Side-chain substitutions in a minibinder against a Coprococcus zinc-ribbon protein

The target was a zinc-ribbon domain-containing protein from Coprococcus, or possibly one domain of it: MRWRTENMYCTRCGKEIRSDQKFCGNCGAKNVNYQEKNDLKEMIEKAAAGEENALEKIYNLTYVQGFAIALQMVKNEQDAMDIMQDAYISAFRNLKQIEDPKRLKSWFNCIVANKCKDWLKKKSQKRNMKRN

The starting design was this 73-residue minibinder: PNDPNDDPFVRRIKRVLQKIFLKQFRELLKIAKEKGKSEEIINEIKDIIEKIKKIPGKLYLKMFLRLFAEIFQ

Predicted structure:
């Protein structure tokens, strides 16, 4: 199924806007979709440069769903919290790898899932060693 | 707790996470006092704040979400 490009309409005047337009050509109102994408891009750039407020914003956007994923996968609250700590260290080190700012949440969730898989593999290896 | 072998970047991130949680729980404490929540809830938040000060980078996500729900219920 091919994703269709949807034309947007200005929330103030109703004129058609493309998603890559910063302002409506008719009334000058800000395009909501453009503003959100560029706000995310700026936030990620500031966070990659180490700005603490930007790092906090990324944390606030990502922690609820990320923690839910970790808890679902490892079934233990303390282990899920430890995984989330490792996930944030990895994420903040690698923010420059994000190609599309709108994929920040999915990108972070993948980091969490991968950390969980590594943790589960280590747990399985410890159980096998104890059989000896 | 702080691992003395952490590289400077890891230490910085643990400090950022510590600051984030201190900010979150201090705001939660203020709201709990304003809403007149029980001394048990207020003392629990105070105890968590003291733990965060001692252990940079540890996350208190479940405790935060639970207390948030109790305070705004």
């Amino acid at each position: 199924m091919r994703w269709r490009t949807e034309n947007m309409y200005c929330t103030r005047c109703g004129k058609e806007i493309r998603s890559d337009q910063k302002f409506c050509g008719n009334c000058g109102a800000k395009n909501v979709n453009y503003q959100e994408k560029n706000d995310l891009k700026e936030m990620i750039e500031k966070a990659a440069a180490g700005e603490e407020n930007a790092l906090e914003k990324i944390y606030n956007l990502t922690y609820v769903q990320g923690f839910a994923i970790a808890l679902q996968m490892v079934k233990n609250e303390q282990d899920a919290m430890d995984i989330m700590q490792d996930a944030y260290i990895s994420a903040f080190r690698n923010l420059k790898q994000i190609e599309d700012p709108k994929r920040l949440k999915s990108w972070f969730n993948c980091i969490v899932a991968n950390k969980c898989k590594d943790w589960l593999k280590k747990k399985s290896q410890k159980r096998n060693m104890k059989r000896n | 707790p702080n691992d003395p072998n952490d590289d400077p970047f890891v230490r910085r991130i643990k400090r950022v996470l510590q600051k984030i949680f201190l900010k979150q729980f201090r705001e939660l404490l203020k709201i709990a006092k304003e809403k007149g929540k029980s001394e048990e809830i207020i003392n629990e938040i105070k105890d968590i704040i003291e733990k965060i000060k001692k252990i940079p980078g540890k996350l208190y996500l479940k405790m935060f979400l639970r207390l948030f729900a109790e305070i705004f219920q």

Every structure and binding effect described here was computed, and nothing was measured.

We began with p.Lys62Ala, in the binder's third helix, and the calculation favored it. Lys62 had lain against target Phe67 and Glu77, forming a salt bridge with the glutamate. Alanine gave up the bridge but touched both residues, and binder Leu59 gained contact with target Met81. Perhaps a small side chain let the surfaces settle together. This variant became the incumbent, the design on which further substitutions were made.

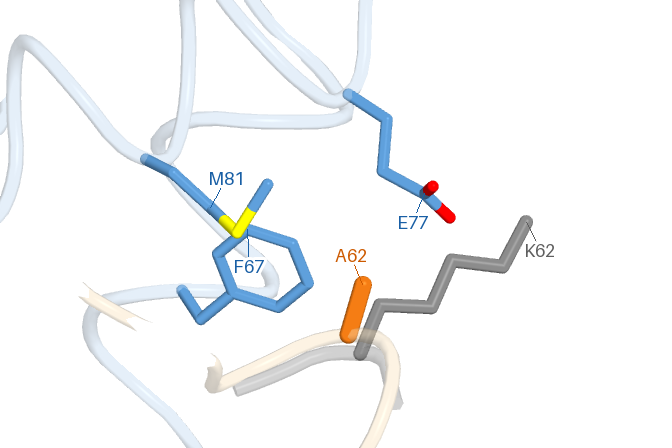
Here is p.Lys62Ala, old side chain gray and new orange, with target Phe67, Glu77 and Met81 in blue. Here and below, any dashes link polar atoms that lie close in one sampled model; only those that persist from model to model count as bonds in the text.

The second step paired p.Ile20Tyr with p.Leu61Met and was strongly disfavored. Ile20, in the first helix, had rested on target Glu56 and Tyr59, and Leu61, in the third, on target Tyr63, Phe67 and Met84. The variant could not be placed reliably, so neither substitution could be singled out.

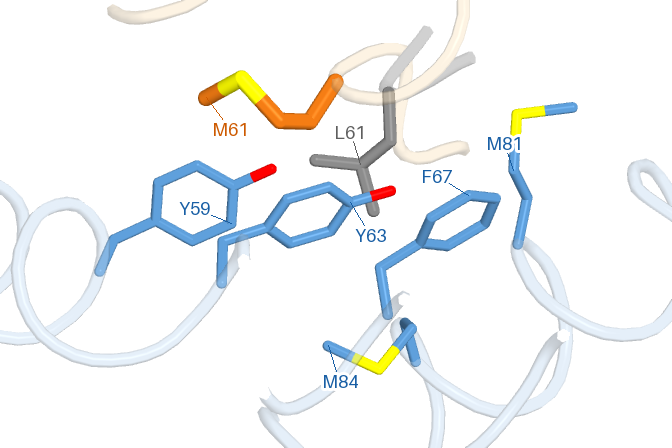
The p.Leu61Met substitution appears among target Tyr59, Tyr63, Phe67, Met81 and Met84.

Next came p.Lys23Leu, which the calculation heavily disfavored. This first-helix lysine had leaned on target Glu56 and paired with its charge. No dependable bound structure emerged, but leucine's inability to form that salt bridge was a plausible cause.

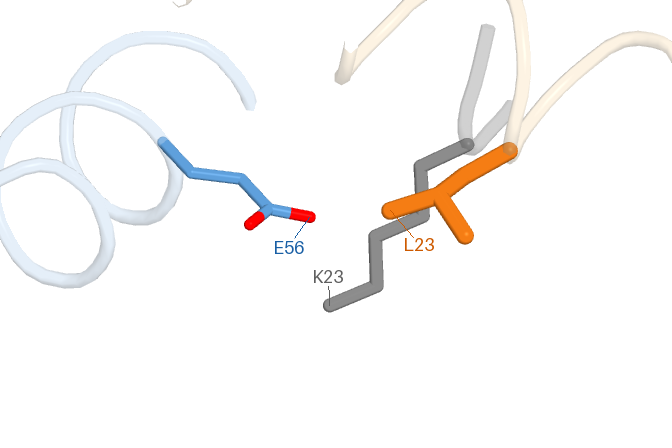
Target Glu56 is drawn beside p.Lys23Leu.

With p.Leu17Pro, the design was sharply disfavored. Leu17 had touched target Tyr59, whereas the variant had no convincing placement. Proline lacks the backbone hydrogen that a helix uses for bonding, so it probably disturbed the first helix.

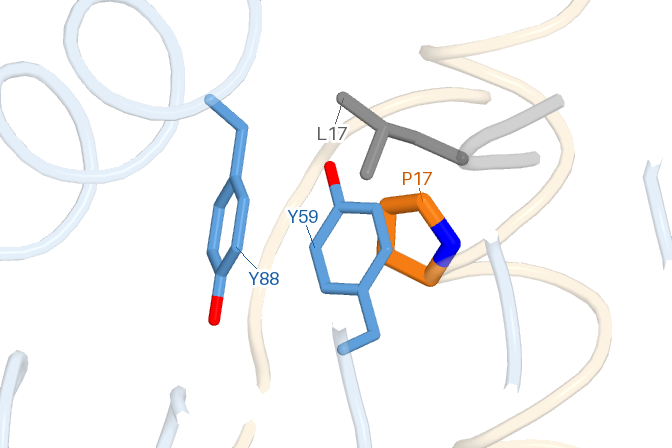
This view shows p.Leu17Pro with target Tyr59 and Tyr88.

The fifth step, p.Ile13His, was disfavored by a wide margin. From the first helix, Ile13 had nestled against target Ile89 and Phe92. A polar ring likely suited that greasy patch poorly, though the modelled complex was too uncertain to show it.

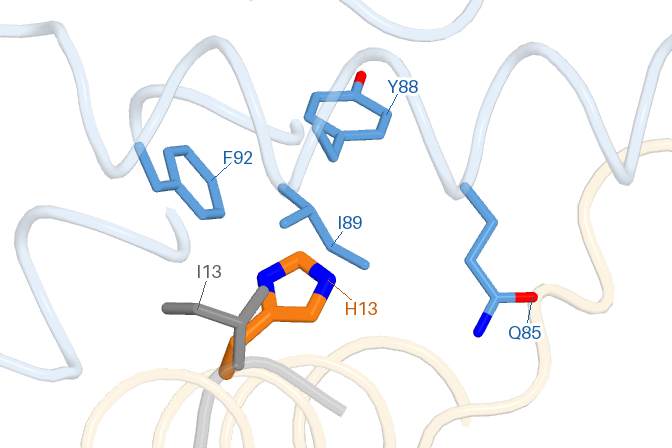
Target Gln85, Tyr88, Ile89 and Phe92 surround p.Ile13His.

Then p.Pro1Arg and p.Asp7Gln, both in the binder's opening loop, were together disfavored. Position 1 made no lasting target contact with either side chain. Gln7 lost the aspartate's salt bridge to target Arg93, and binder Leu59 slipped off target Met81, but the cost could not be assigned to either substitution alone.

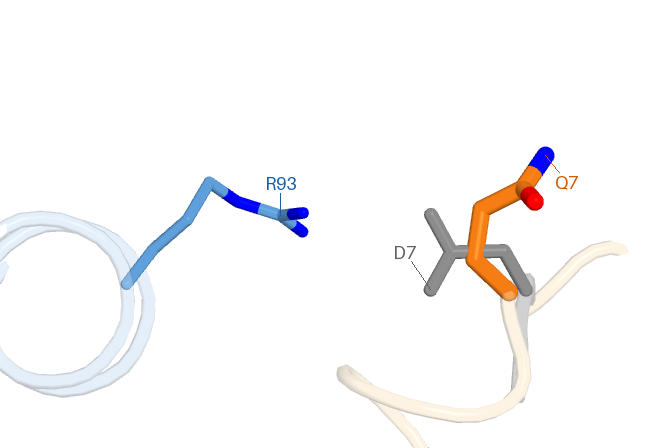
Here p.Asp7Gln is shown with target Arg93.

The calculation strongly disfavored the seventh step, p.Ile20Lys. Isoleucine's contacts with target Glu56 and Tyr59 gave way to an unreliable placement. Although lysine might have paired with the glutamate, this result and the earlier tyrosine were both consistent with a need for a compact hydrophobic side chain.

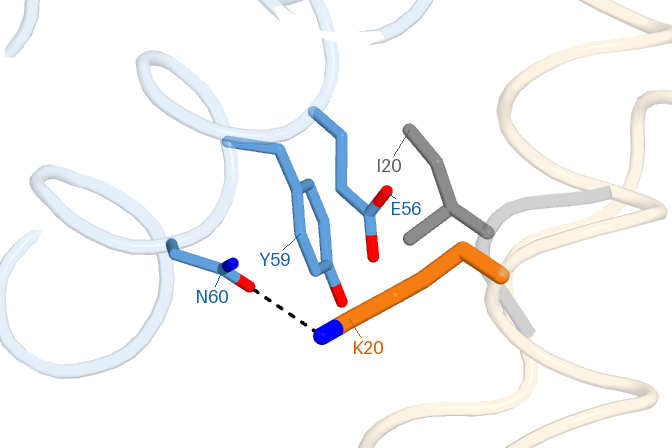
The p.Ile20Lys substitution is seen with target Glu56, Tyr59 and Asn60.

Combining p.Asp7Ala with p.Arg12Leu was heavily disfavored. Ala7 could not bridge to target Arg93, and Leu12, in the first helix, traded arginine's hydrogen bond to the target Gly50 backbone for packing against Glu52 and Leu55. Binder Val10 and Ile13 left target Ile89, while binder Arg15 took over from Lys19 in pairing with Glu52, suggesting that the helix had shifted.

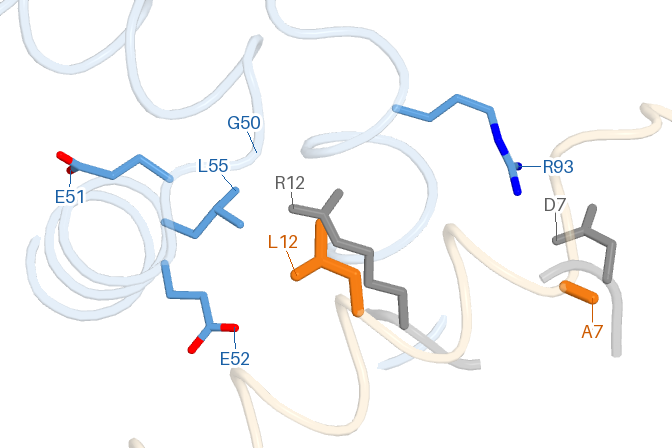
Both p.Arg12Leu and p.Asp7Ala appear with target Gly50, Glu51, Glu52, Leu55 and Arg93.

The ninth step brought p.Val10Thr and p.Phe68Gln, and the calculation strongly favored them. In the first helix, Val10 had touched target Ile89; threonine, similar in shape but carrying a hydroxyl, hydrogen-bonded to target Arg93. Neither residue at position 68, in the third helix, steadily met the target. Binder Met63 also replaced Leu59 against target Met81. The new bond may have helped, as may removing a hydrophobic ring, and both substitutions entered the incumbent.

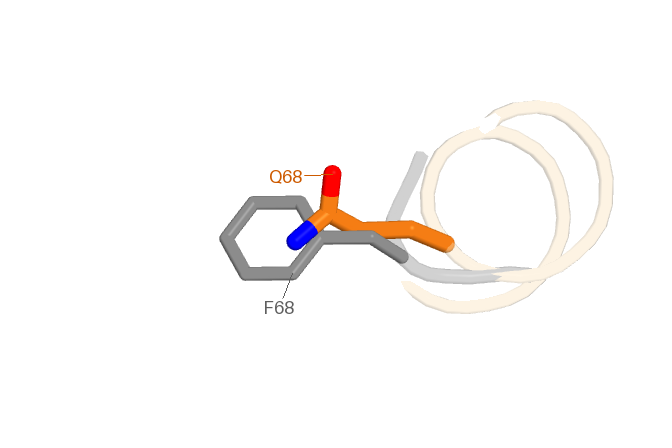
This is p.Phe68Gln, with no target residue near enough to draw.

The pair p.Arg12Val and p.Leu17Ile was sharply disfavored. Arg12 had bonded to the target Gly50 backbone and bridged to Glu52, while Leu17 had only grazed target Tyr59. Neither replacement held a target contact, and binder Leu61 and Met63 lost their packing against the target's methionines. Losing arginine's reach and charge was a reasonable suspect, though it was not tested alone.

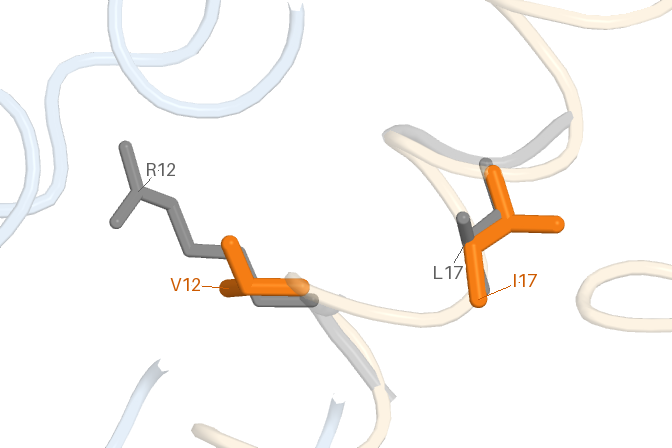
The old binder is laid onto the new pose for p.Arg12Val and p.Leu17Ile, with no target residue close enough to draw.

For p.Leu17Tyr with p.Ala62Val, the result was strongly disfavored. Tyr17 went beyond leucine's light touch on target Tyr59, reaching Gln85 and Tyr88 and bonding to the Gln85 backbone. Val62 kept alanine's target partners, Phe67, Glu77 and Met81. However, binder Leu61 came away from target Met81 and Met84, so the added bulk may have pried open neighboring packing.

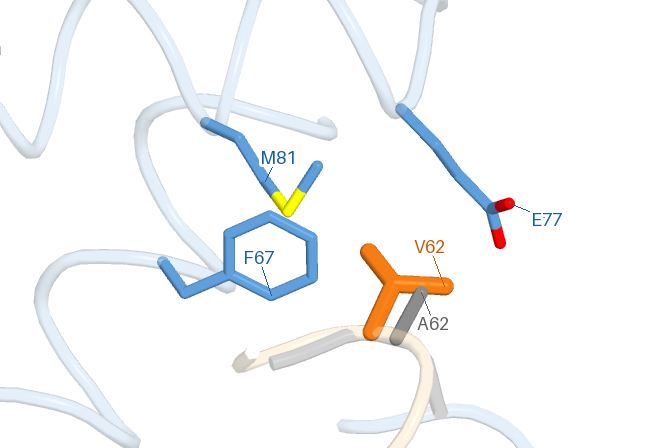
Target Phe67, Glu77 and Met81 frame p.Ala62Val, with the old binder laid onto the new pose.

The calculation heavily disfavored the twelfth step, p.Phe9Met with p.Leu61Tyr. In the first helix, Met9 kept phenylalanine's contact with target Arg93 but lost Phe92. Tyr61 stayed on target Tyr63 and Phe67 but exchanged Met81 and Met84 for Val64, and binder Ala62 and Leu65 left Phe67. Either the lost aromatic pairing or crowding at position 61 could have been responsible.

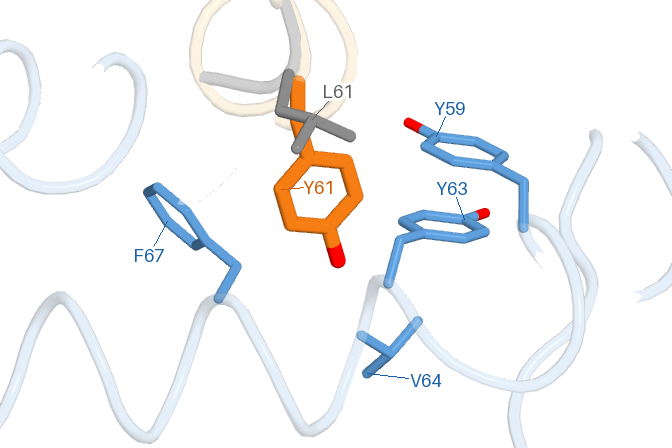
With the old binder laid onto the new pose, p.Leu61Tyr appears beside target Tyr59, Tyr63, Val64 and Phe67.

Next, p.Phe21Gln with p.Gln68Arg was favored. In the first helix, Gln21 only brushed target Tyr59, where phenylalanine had packed, but binder Leu17 now settled against target Tyr59 and Tyr88. Unlike glutamine, the longer Arg68 engaged the target, lying against Tyr9 and hydrogen-bonding to Tyr63. Binder Arg66 also bridged to target Glu77. Arginine's reach plausibly contributed, though the credit could not be divided, and both substitutions joined the incumbent.

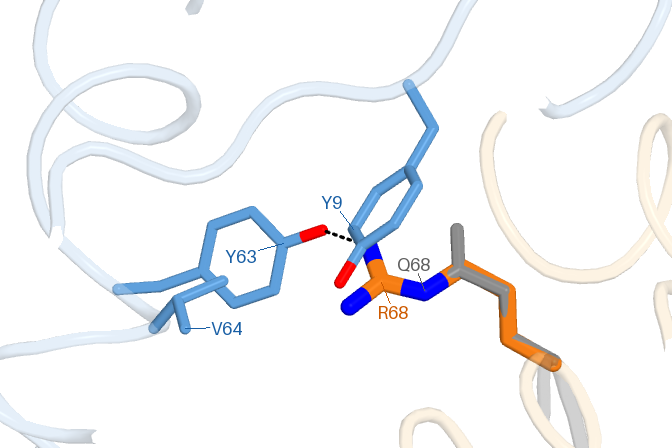
Target Tyr9, Tyr63 and Val64 accompany p.Gln68Arg, with the old binder laid onto the new pose.

The calculation was essentially indifferent to p.Val16Ile. Both side chains reached from the first helix to target Glu52 and Leu55, so the extra carbon seemed tolerated without benefit. The incumbent kept valine.

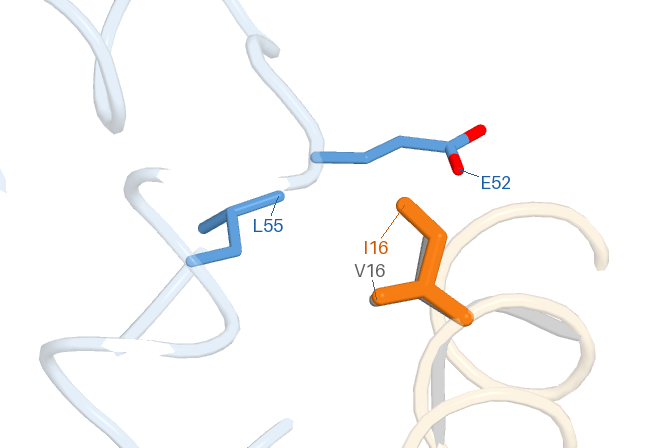
Here p.Val16Ile faces target Glu52 and Leu55.

Together, p.Phe9Leu and p.Leu59Met were neither favored nor disfavored. Leu9 retained target Arg93 but lost Phe92. In the loop before the third helix, Met59 kept target Gln85 and exchanged Met84 for Tyr59, Met81 and Tyr88, while binder Leu61 lost Met81. Gains and losses may have cancelled, or each may have been small. The incumbent stood.

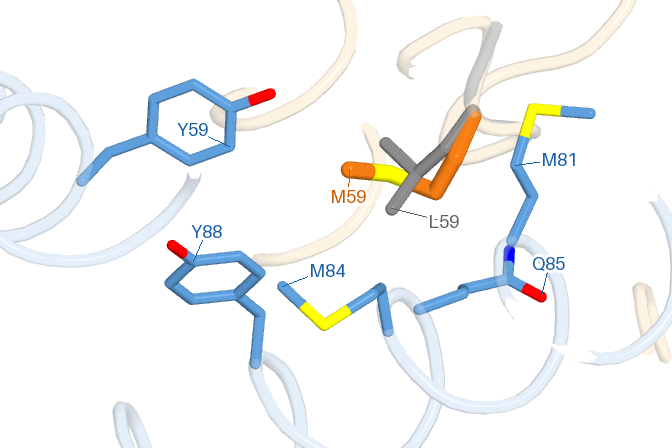
The p.Leu59Met substitution lies among target Tyr59, Met81, Met84, Gln85 and Tyr88.

Pairing p.Asp7Gln with p.Leu59Met came out about even, leaving the incumbent unchanged. Gln7 gave up the bridge to target Arg93, and Met59 traded target Met84 for Tyr59 and Met81 while keeping Gln85. The bridge therefore seemed dispensable here, unless methionine compensated for its loss.

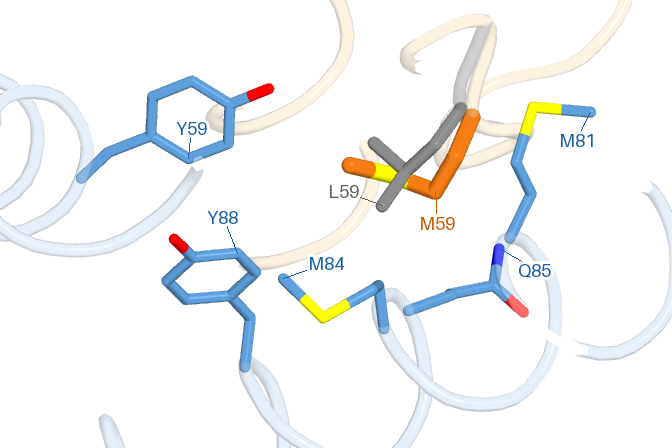
Target Tyr59, Met81, Met84, Gln85 and Tyr88 are drawn around p.Leu59Met in this variant.

The best design of the series thus came from the thirteenth step and carried p.Val10Thr, p.Phe21Gln, p.Lys62Ala and p.Phe68Arg. The calculation strongly favored it over the start and predicted its interface with confidence.

Its sequence was: PNDPNDDPFTRRIKRVLQKIQLKQFRELLKIAKEKGKSEEIINEIKDIIEKIKKIPGKLYLAMFLRLRAEIFQ

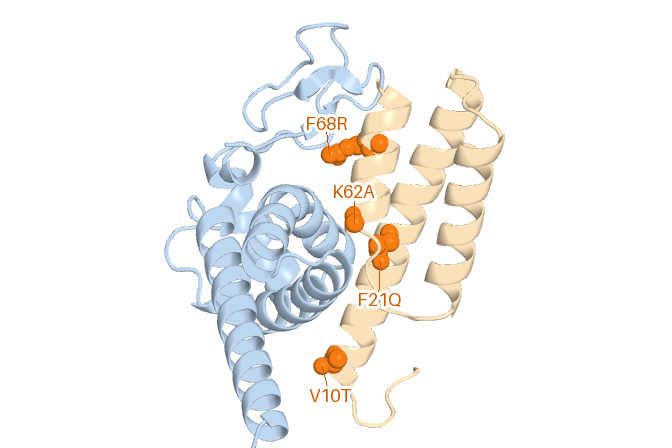
The whole final complex shows the target in pale blue, the binder in pale orange and side chains that differ from the start as orange spheres.

So what did this target want from a binder? Along the first helix, the predictions favored hydrophobic side chains: Phe9 and Ile13 against target Phe92, valine or isoleucine at 16, and Leu17 and Ile20 against target Tyr59. Around them they favored polar partners, with Arg12 meeting target Gly50 and Glu52, and Lys23 meeting target Glu56. On the third helix they preferred Leu61 and a small Ala62 against the target's aromatic and methionine surface. Thr10, Gln21 and Arg68 were favored only within paired substitutions, while positions 7, 9 and 59 showed some latitude.

The predictions argued against proline at 17, histidine at 13, lysine at 20 and leucine at 23. With less certainty, because those substitutions came in pairs, they also argued against replacing Arg12 with a hydrophobic residue or putting a bulky tyrosine at 17, 20 or 61.